Target, a YD repeat-containing protein from Porphyromonas cangingivalis (possibly a single domain): MRDHTGGYRKHVFVYGKNGSMDKSIYLVEGDDSSTFVGVDRVVCDEQGRTIEEAFLEPGEDGQLHPLRRLIHRYDEDGRLLETLYLDPDGNREALRTWQYEYDAKGNWVRQVMSHSENSDSDALTKTITITTRKIEYYR

Starting design, a 76-residue minibinder: EEPSRAEIMERMLKNMTPDELRRLLKAIRKLRRILFRFMDLMPPDSPPDDREAFAFMLEFTIEMVVVVLRLLAKQQ

Predicted starting complex, target first:
Amino acid sequence: MRDHTGGYRKHVFVYGKNGSMDKSIYLVEGDDSSTFVGVDRVVCDEQGRTIEEAFLEPGEDGQLHPLRRLIHRYDEDGRLLETLYLDPDGNREALRTWQYEYDAKGNWVRQVMSHSENSDSDALTKTITITTRKIEYYR
Amino acid sequence: EEPSRAEIMERMLKNMTPDELRRLLKAIRKLRRILFRFMDLMPPDSPPDDREAFAFMLEFTIEMVVVVLRLLAKQQ
Repeated sequence: MRDHTGGYRKHVFVYGKNGSMDKSIYLVEGDDSSTFVGVDRVVCDEQGRTIEEAFLEPGEDGQLHPLRRLIHRYDEDGRLLETLYLDPDGNREALRTWQYEYDAKGNWVRQVMSHSENSDSDALTKTITITTRKIEYYR
Repeated sequence: EEPSRAEIMERMLKNMTPDELRRLLKAIRKLRRILFRFMDLMPPDSPPDDREAFAFMLEFTIEMVVVVLRLLAKQQ
């Protein structure tokens, strides 16, 4: 898509610990006026890994409310194990998990991703994706 | 002389009641959650145009949210 928002948006970045960042987004309405529209937030752990992604919008009360939140978990080697998708009220909406099989050098050769959607209606909504790879090592 | 997209939206929505505006806001936010979900689930090798289309729709719909909130504030 063409940068249709380049002339109509201003982004203000605030950096936190470990690479965390808030991108505040403003609608530009004139040379000296802009309207705040929301915050795109990334939170990182001590190893610099993203543990939360969120988009926050102002409500009728003027307070920021999450529209979108993802929570990530990793193993001790830094591989993504789980992504939790939360609704605006903080309840689980979906869950994505990963399982790995490794070769003798510790590199994964098989990845199984499971994605489950919460459904109040009735359907089992689980998807499995299997990825394999062959690794050649050079001396 | 040419009205902005936000001015056009405001003219279209100015006669809605607060209850209608709140219902519209709820619907717009539900749509925005769906748009975010499609982007969050999009494979990394998806065509760039697909991601850009959803991003555009998110940008357009946030303008609608701003307009609706302004109209609700005027009726307070």

The site is mostly strands. Binder helix 2 runs past target Glu57, Leu67, Arg68, Tyr85 and Glu93, while helix 3 meets target Arg9, Glu29, Thr35 and Val37. All structures and binding effects here are computed, not measured in a laboratory. Mutations are in the binder, and each mutant is compared with the incumbent, the best design so far.

## Mutant 1

E1M and P3L change loop residues without steady contacts; F36W replaces a ring lying against target Phe55, Leu67 and Arg68. Does the mutant bind better or worse?

Prediction: About the same. Trp36 keeps target Phe55 and Arg68 but loses Leu67. The starting design stays.

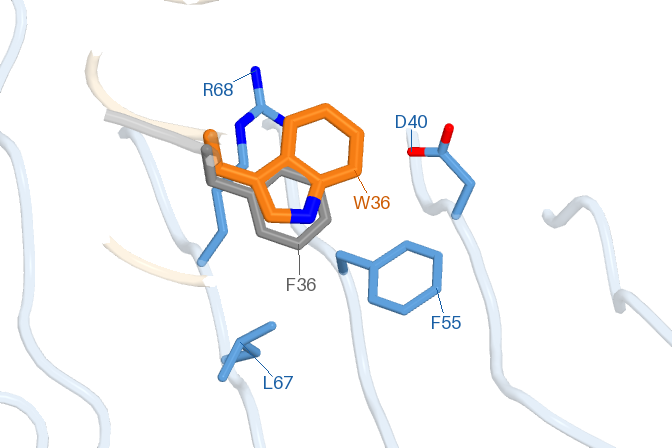
F36W beside target Asp40, Phe55, Leu67 and Arg68, with the old side chain gray, the new orange and the target blue. Throughout, dashed lines are the polar contacts of just the one model drawn; the text counts only contacts that most of the models share.

## Mutant 2

F36W returns with D40H and E52R. Binder Asp40 salt-bridges target Arg68 and touches Leu70; binder Glu52 has no steady partner. Harmful or helpful?

Prediction: Very harmful, with no reliable placement on the target. Losing the acid opposite target Arg68 may contribute.

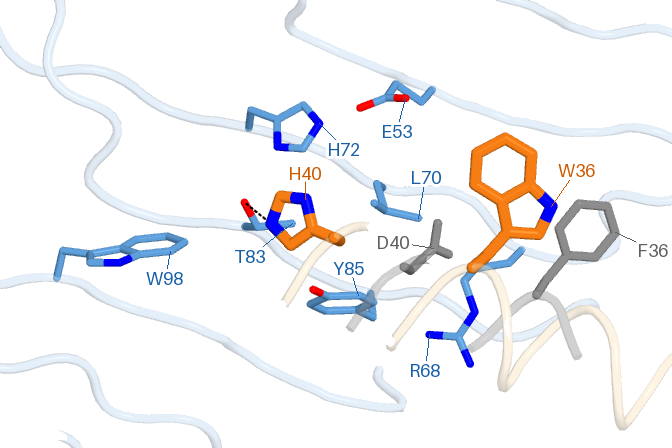
D40H and F36W near target Arg68, Leu70 and Tyr85.

## Mutant 3

V66F enlarges a helix 3 residue resting on target Thr35 and Val37. Is this a stronger or weaker candidate?

Prediction: Weaker. Phe66 also reaches target Leu27 and Glu29, but binder Arg70 loses its hydrogen bond to target Thr35, and helix 2 loses target Tyr85. The ring may shift the binder.

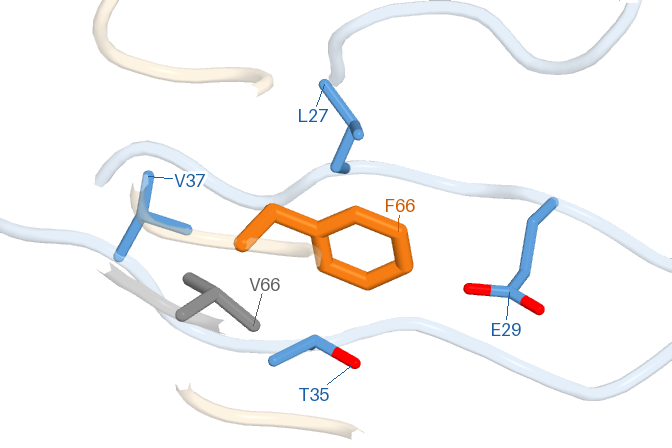
V66F among target Leu27, Glu29, Thr35 and Val37.

## Mutant 4

R29Q, E52K and E63I come together. Binder Arg29 pairs with target Glu57 and touches Pro58 and Leu67; binder Glu63 pairs with target Arg9. Does binding improve or drop?

Prediction: It drops. Both salt bridges vanish, a plausible cause, although Gln29 keeps the other contacts.

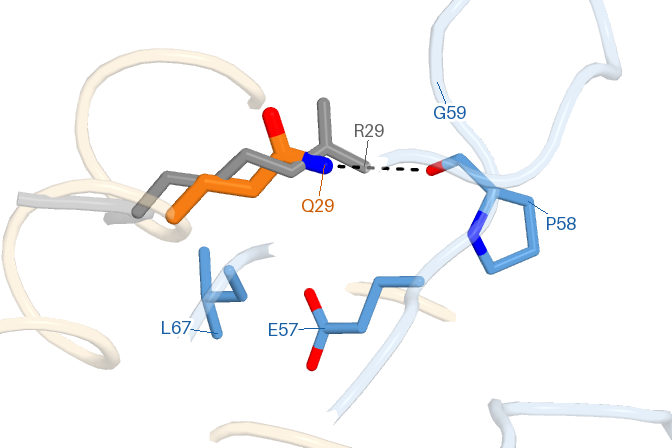
R29Q beside target Glu57, Pro58 and Leu67.

## Mutant 5

R29K, E52R and I62L are combined. Binder Arg29 hydrogen-bonds to the backbone of target Pro58, and binder Ile62 rests on target Val37. Do they harm or help?

Prediction: They harm. Lys29 keeps the salt bridge but misses that backbone bond, while Leu62 still meets target Val37. Charge alone may not replace arginine, though no mutation is isolated.

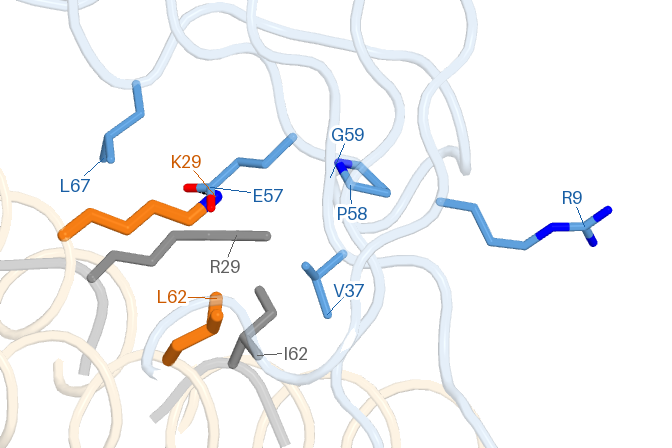
R29K and I62L with target Val37, Glu57, Pro58 and Leu67.

## Mutant 6

L41E puts an acid where helix 2 touches target Tyr85 and His115. Stronger or weaker?

Prediction: Stronger, and this becomes the incumbent. Glu41 lies against target Tyr85 and Arg96, but also near the like-charged Glu117. Attraction to Arg96 may help, though the contacts do not clearly explain the gain.

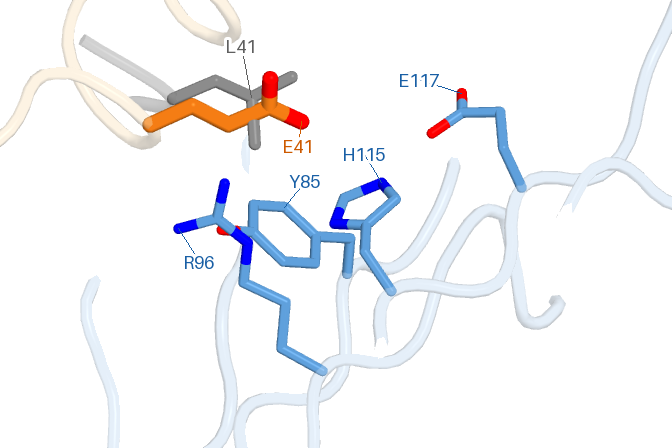
L41E among target Tyr85, Arg96, His115 and Glu117.

## Mutant 7

A6L, E41Y and V66F enlarge three side chains. Binder Ala6 grazes target Glu29, binder Glu41 meets target Tyr85 and Arg96, and binder Val66 meets target Thr35 and Val37. Is binding better or worse?

Prediction: Much the same, so the incumbent stays. Tyr41 hydrogen-bonds to target Arg96 and Glu117, and Leu6 and Phe66 press on target Glu29. Contacts lost elsewhere may offset these.

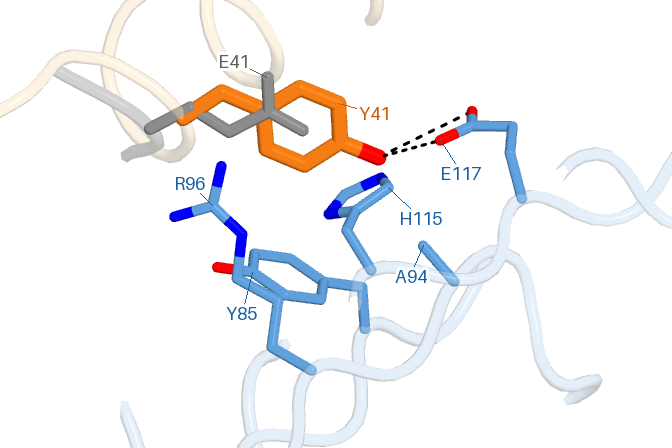
E41Y beside target Tyr85, Arg96, His115 and Glu117.

## Mutant 8

F36W joins L58Y and E63A. Binder Phe36 sits on target Phe55, Leu67 and Arg68; binder Leu58 lacks steady contacts; binder Glu63 meets target Arg9 and Leu27. Harmful or helpful?

Prediction: Very harmful. Trp36 keeps its neighbours and Tyr58 brushes target Phe55, but Ala63 loses its partners. The missing salt bridge and looser helix 2 packing may both matter.

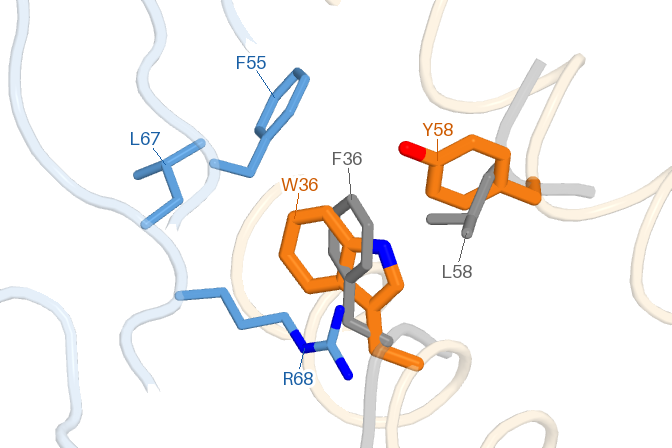
F36W and L58Y near target Phe55, Leu67 and Arg68.

## Mutant 9

D40E, E59L and R70N alter binder residues that salt-bridge target Arg68, Arg9 and Glu29, respectively. Does this make a stronger or weaker candidate?

Prediction: Far weaker. Glu40 keeps its bridge but loses its packing. The other two bridges disappear, as does binder Glu63's to target Arg9, probably loosening helix 3.

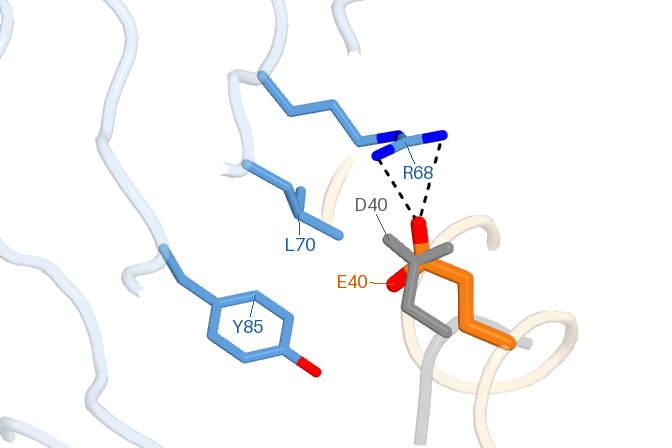
D40E beside target Arg68, Leu70 and Tyr85.

## Mutant 10

P3L, A6L and V66F are combined. Binder Pro3 has no steady partner, binder Ala6 grazes target Glu29, and binder Val66 touches target Thr35 and Val37. Does binding improve or drop?

Prediction: It improves, and all three join L41E in the incumbent. Leu3 skims target Thr5, while Leu6 and Phe66 both cover target Leu27 and Glu29. Since V66F alone hurt the starting design, any benefit from it seems to depend on context.

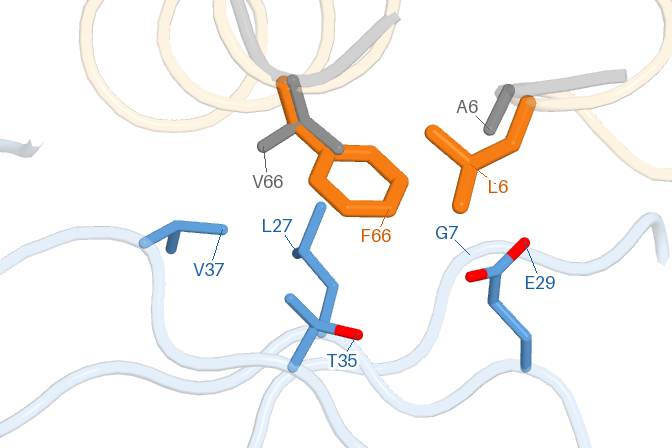
V66F and A6L with target Leu27, Glu29, Thr35 and Val37.

## Mutant 11

L6T shrinks the helix 1 residue covering target Leu27 and Glu29. Is it harmful or helpful?

Prediction: Neither. Thr6 only brushes target Glu29, suggesting that leucine's packing is dispensable. The incumbent keeps Leu6.

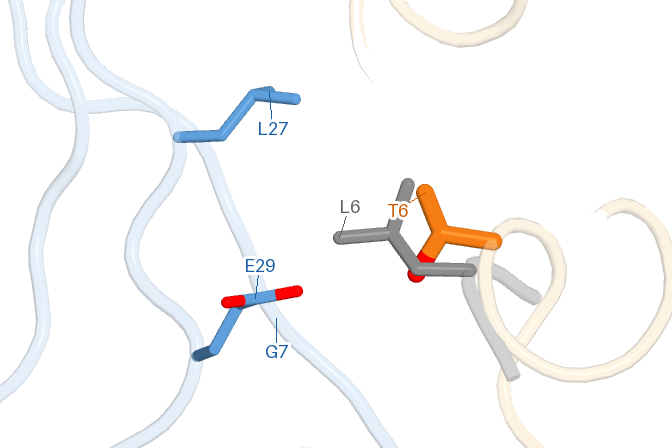
L6T near target Gly7, Leu27 and Glu29.

## Mutant 12

D40H, E41Y and A55S come next. Binder Asp40 pairs with target Arg68, binder Glu41 sits near target Glu117, and binder Ala55 lacks steady contacts. Stronger or weaker?

Prediction: Far weaker, with no dependable complex. Tyr41 was tolerated in another setting, so suspicion falls on losing Asp40.

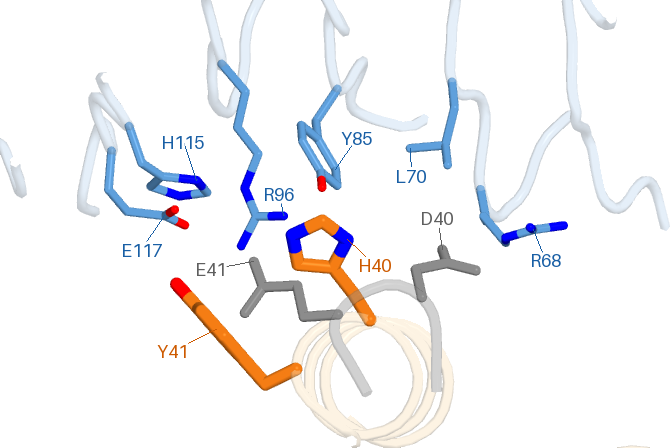
D40H and E41Y, overlaid on the incumbent's pose, near target Arg68, Tyr85 and Glu117.

## Mutant 13

D40E, E59Q and L69A change the binder's partners for target Arg68, Arg9 and Glu60, respectively. Is binding better or worse?

Prediction: Much worse, and the binder's position is uncertain. Lengthening one acid while neutralising another may disturb both helices, but the blame cannot be divided.

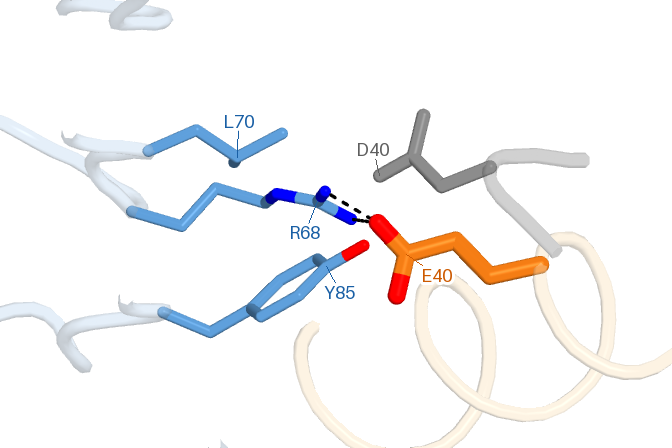
D40E near target Arg68, Leu70 and Tyr85.

## Mutant 14

F36W now stands alone, replacing the ring against target Phe55, Leu67 and Arg68. Does it harm or help?

Prediction: It harms greatly. Trp36 retains only target Arg68. The larger ring seems to fit this incumbent poorly, although the starting design tolerated it alongside E1M and P3L.

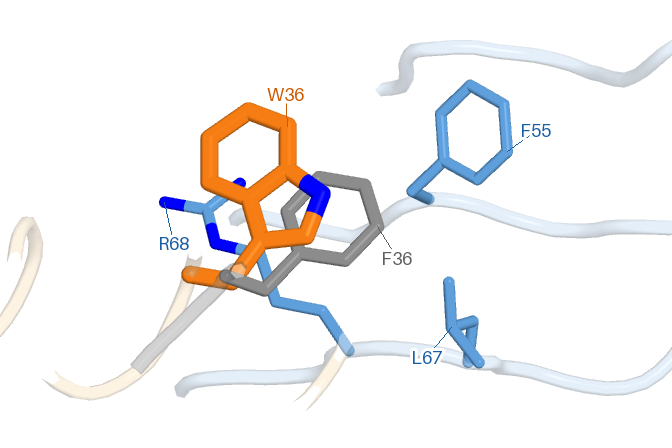
F36W beside target Phe55, Leu67 and Arg68.

## Mutant 15

E1M alone changes the binder's first residue, which has no steady partner. Is the candidate stronger or weaker?

Prediction: It seems equivalent, and the incumbent stays. Met1 also makes no lasting contact, which probably explains why.

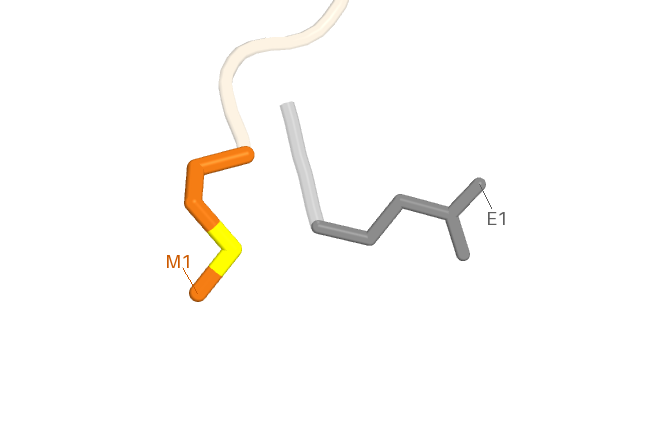
E1M, with no target residue close enough to draw.

## Mutant 16

S4Q, R33L and I62V are combined. Binder Ser4 touches target Gly6, and binder Ile62 touches target Val37 and Phe55. Binder Arg33 salt-bridges target Glu93, hydrogen-bonds to the Leu67 backbone and lies along Asp87 and Pro88. Does binding improve or drop?

Prediction: It drops sharply, leaving no trustworthy pose. Leucine cannot supply arginine's polar bonds, and valine may reach less far than isoleucine.

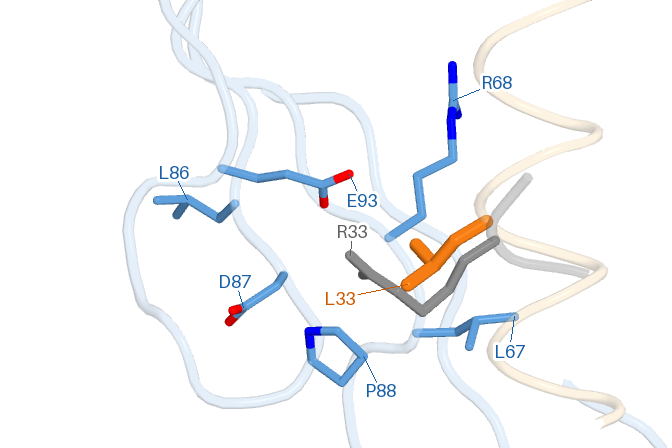
R33L near target Leu67, Asp87, Pro88 and Glu93.

## Mutant 17

S4Q alone lengthens the loop residue touching target Gly6. Harmful or helpful?

Prediction: Neither, and the incumbent stays. Gln4 loses that contact without evident cost, pointing to R33L, I62V or both in the previous mutant.

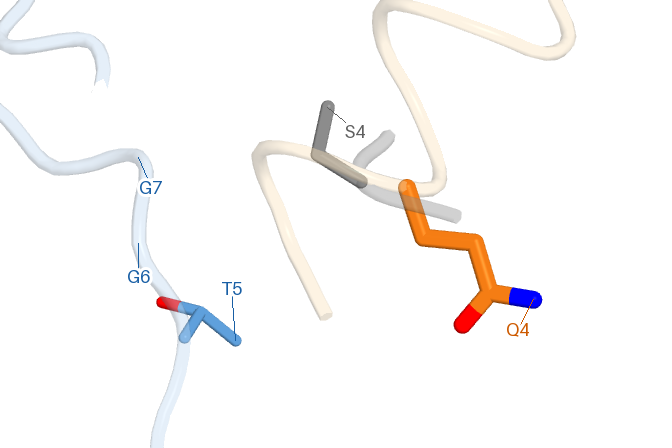
S4Q near target Thr5, Gly6 and Gly7.

## Mutant 18

R32G, R37I and D40Q remove charges from helix 2. Binder Arg32 pairs with target Glu57, binder Arg37 with target Glu93 and Glu117, and binder Asp40 with target Arg68. Stronger or weaker?

Prediction: Far weaker, with no credible placement. None of the replacements can form a salt bridge, and glycine may also destabilise the helix.

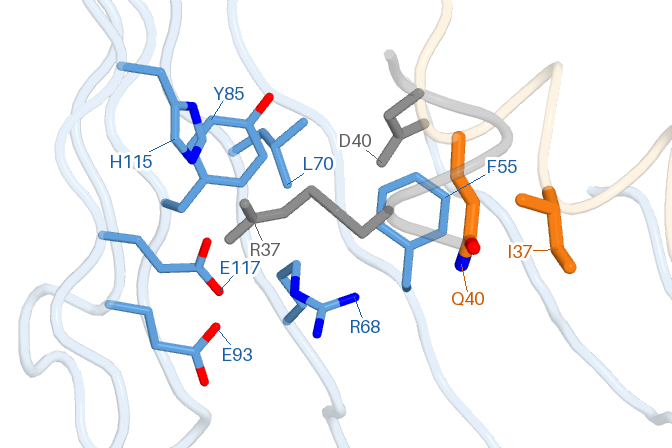
D40Q and R37I near target Arg68, Tyr85, Glu93 and Glu117.

## Mutant 19

L3I, E41K and E59Q come together. Binder Leu3 skims target Thr5, binder Glu41 sits near target Glu117, and binder Glu59 pairs with target Arg9. Is binding better or worse?

Prediction: Much worse. Lys41 gains a salt bridge to target Glu117, but Gln59 forms none with target Arg9, and binder Asp40 loses its packing. Those losses may outweigh the new pair.

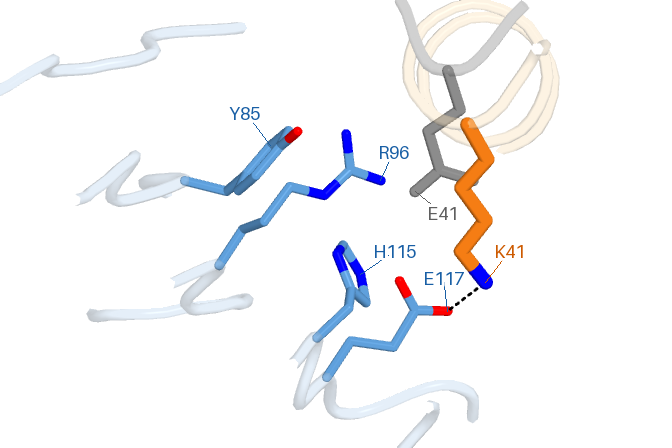
E41K among target Tyr85, Arg96, His115 and Glu117.

## What the target wants

The best design is mutant 10, carrying P3L, A6L, L41E and V66F. It has a confidently modelled interface and is predicted to bind better than the start.

Final sequence: EELSRLEIMERMLKNMTPDELRRLLKAIRKLRRILFRFMDEMPPDSPPDDREAFAFMLEFTIEMVFVVLRLLAKQQ

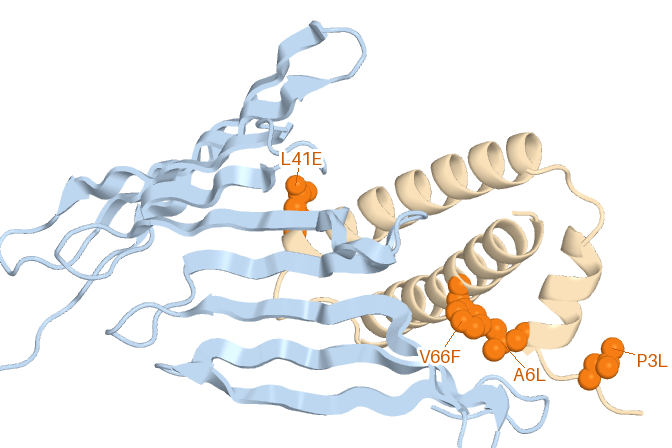
The final complex, target pale blue and binder pale orange, with the changed side chains as orange spheres.

On helix 2, the predictions favor arginines at binder positions 29, 32, 33 and 37, facing target Glu57, Glu93 and Glu117. They favor phenylalanine at 36 against target Phe55, Leu67 and Arg68, and aspartate at 40 opposite Arg68. Glutamate beats leucine at 41, for unclear reasons.

On helix 3, they favor acids at binder positions 59 and 63 for target Arg9, isoleucine at 62 on target Val37, and arginine at 70 for target Glu29. Phenylalanine at 66 is favored only in combination, here with Leu3, Leu6 and Glu41. Binder positions 1, 4 and 6 look tolerant.

The predictions argue against tryptophan at 36 in this design, replacing Asp40, or stripping the established salt bridges, though the evidence on those bridges comes from combined mutations. Extra contacts alone do not reliably improve predicted binding.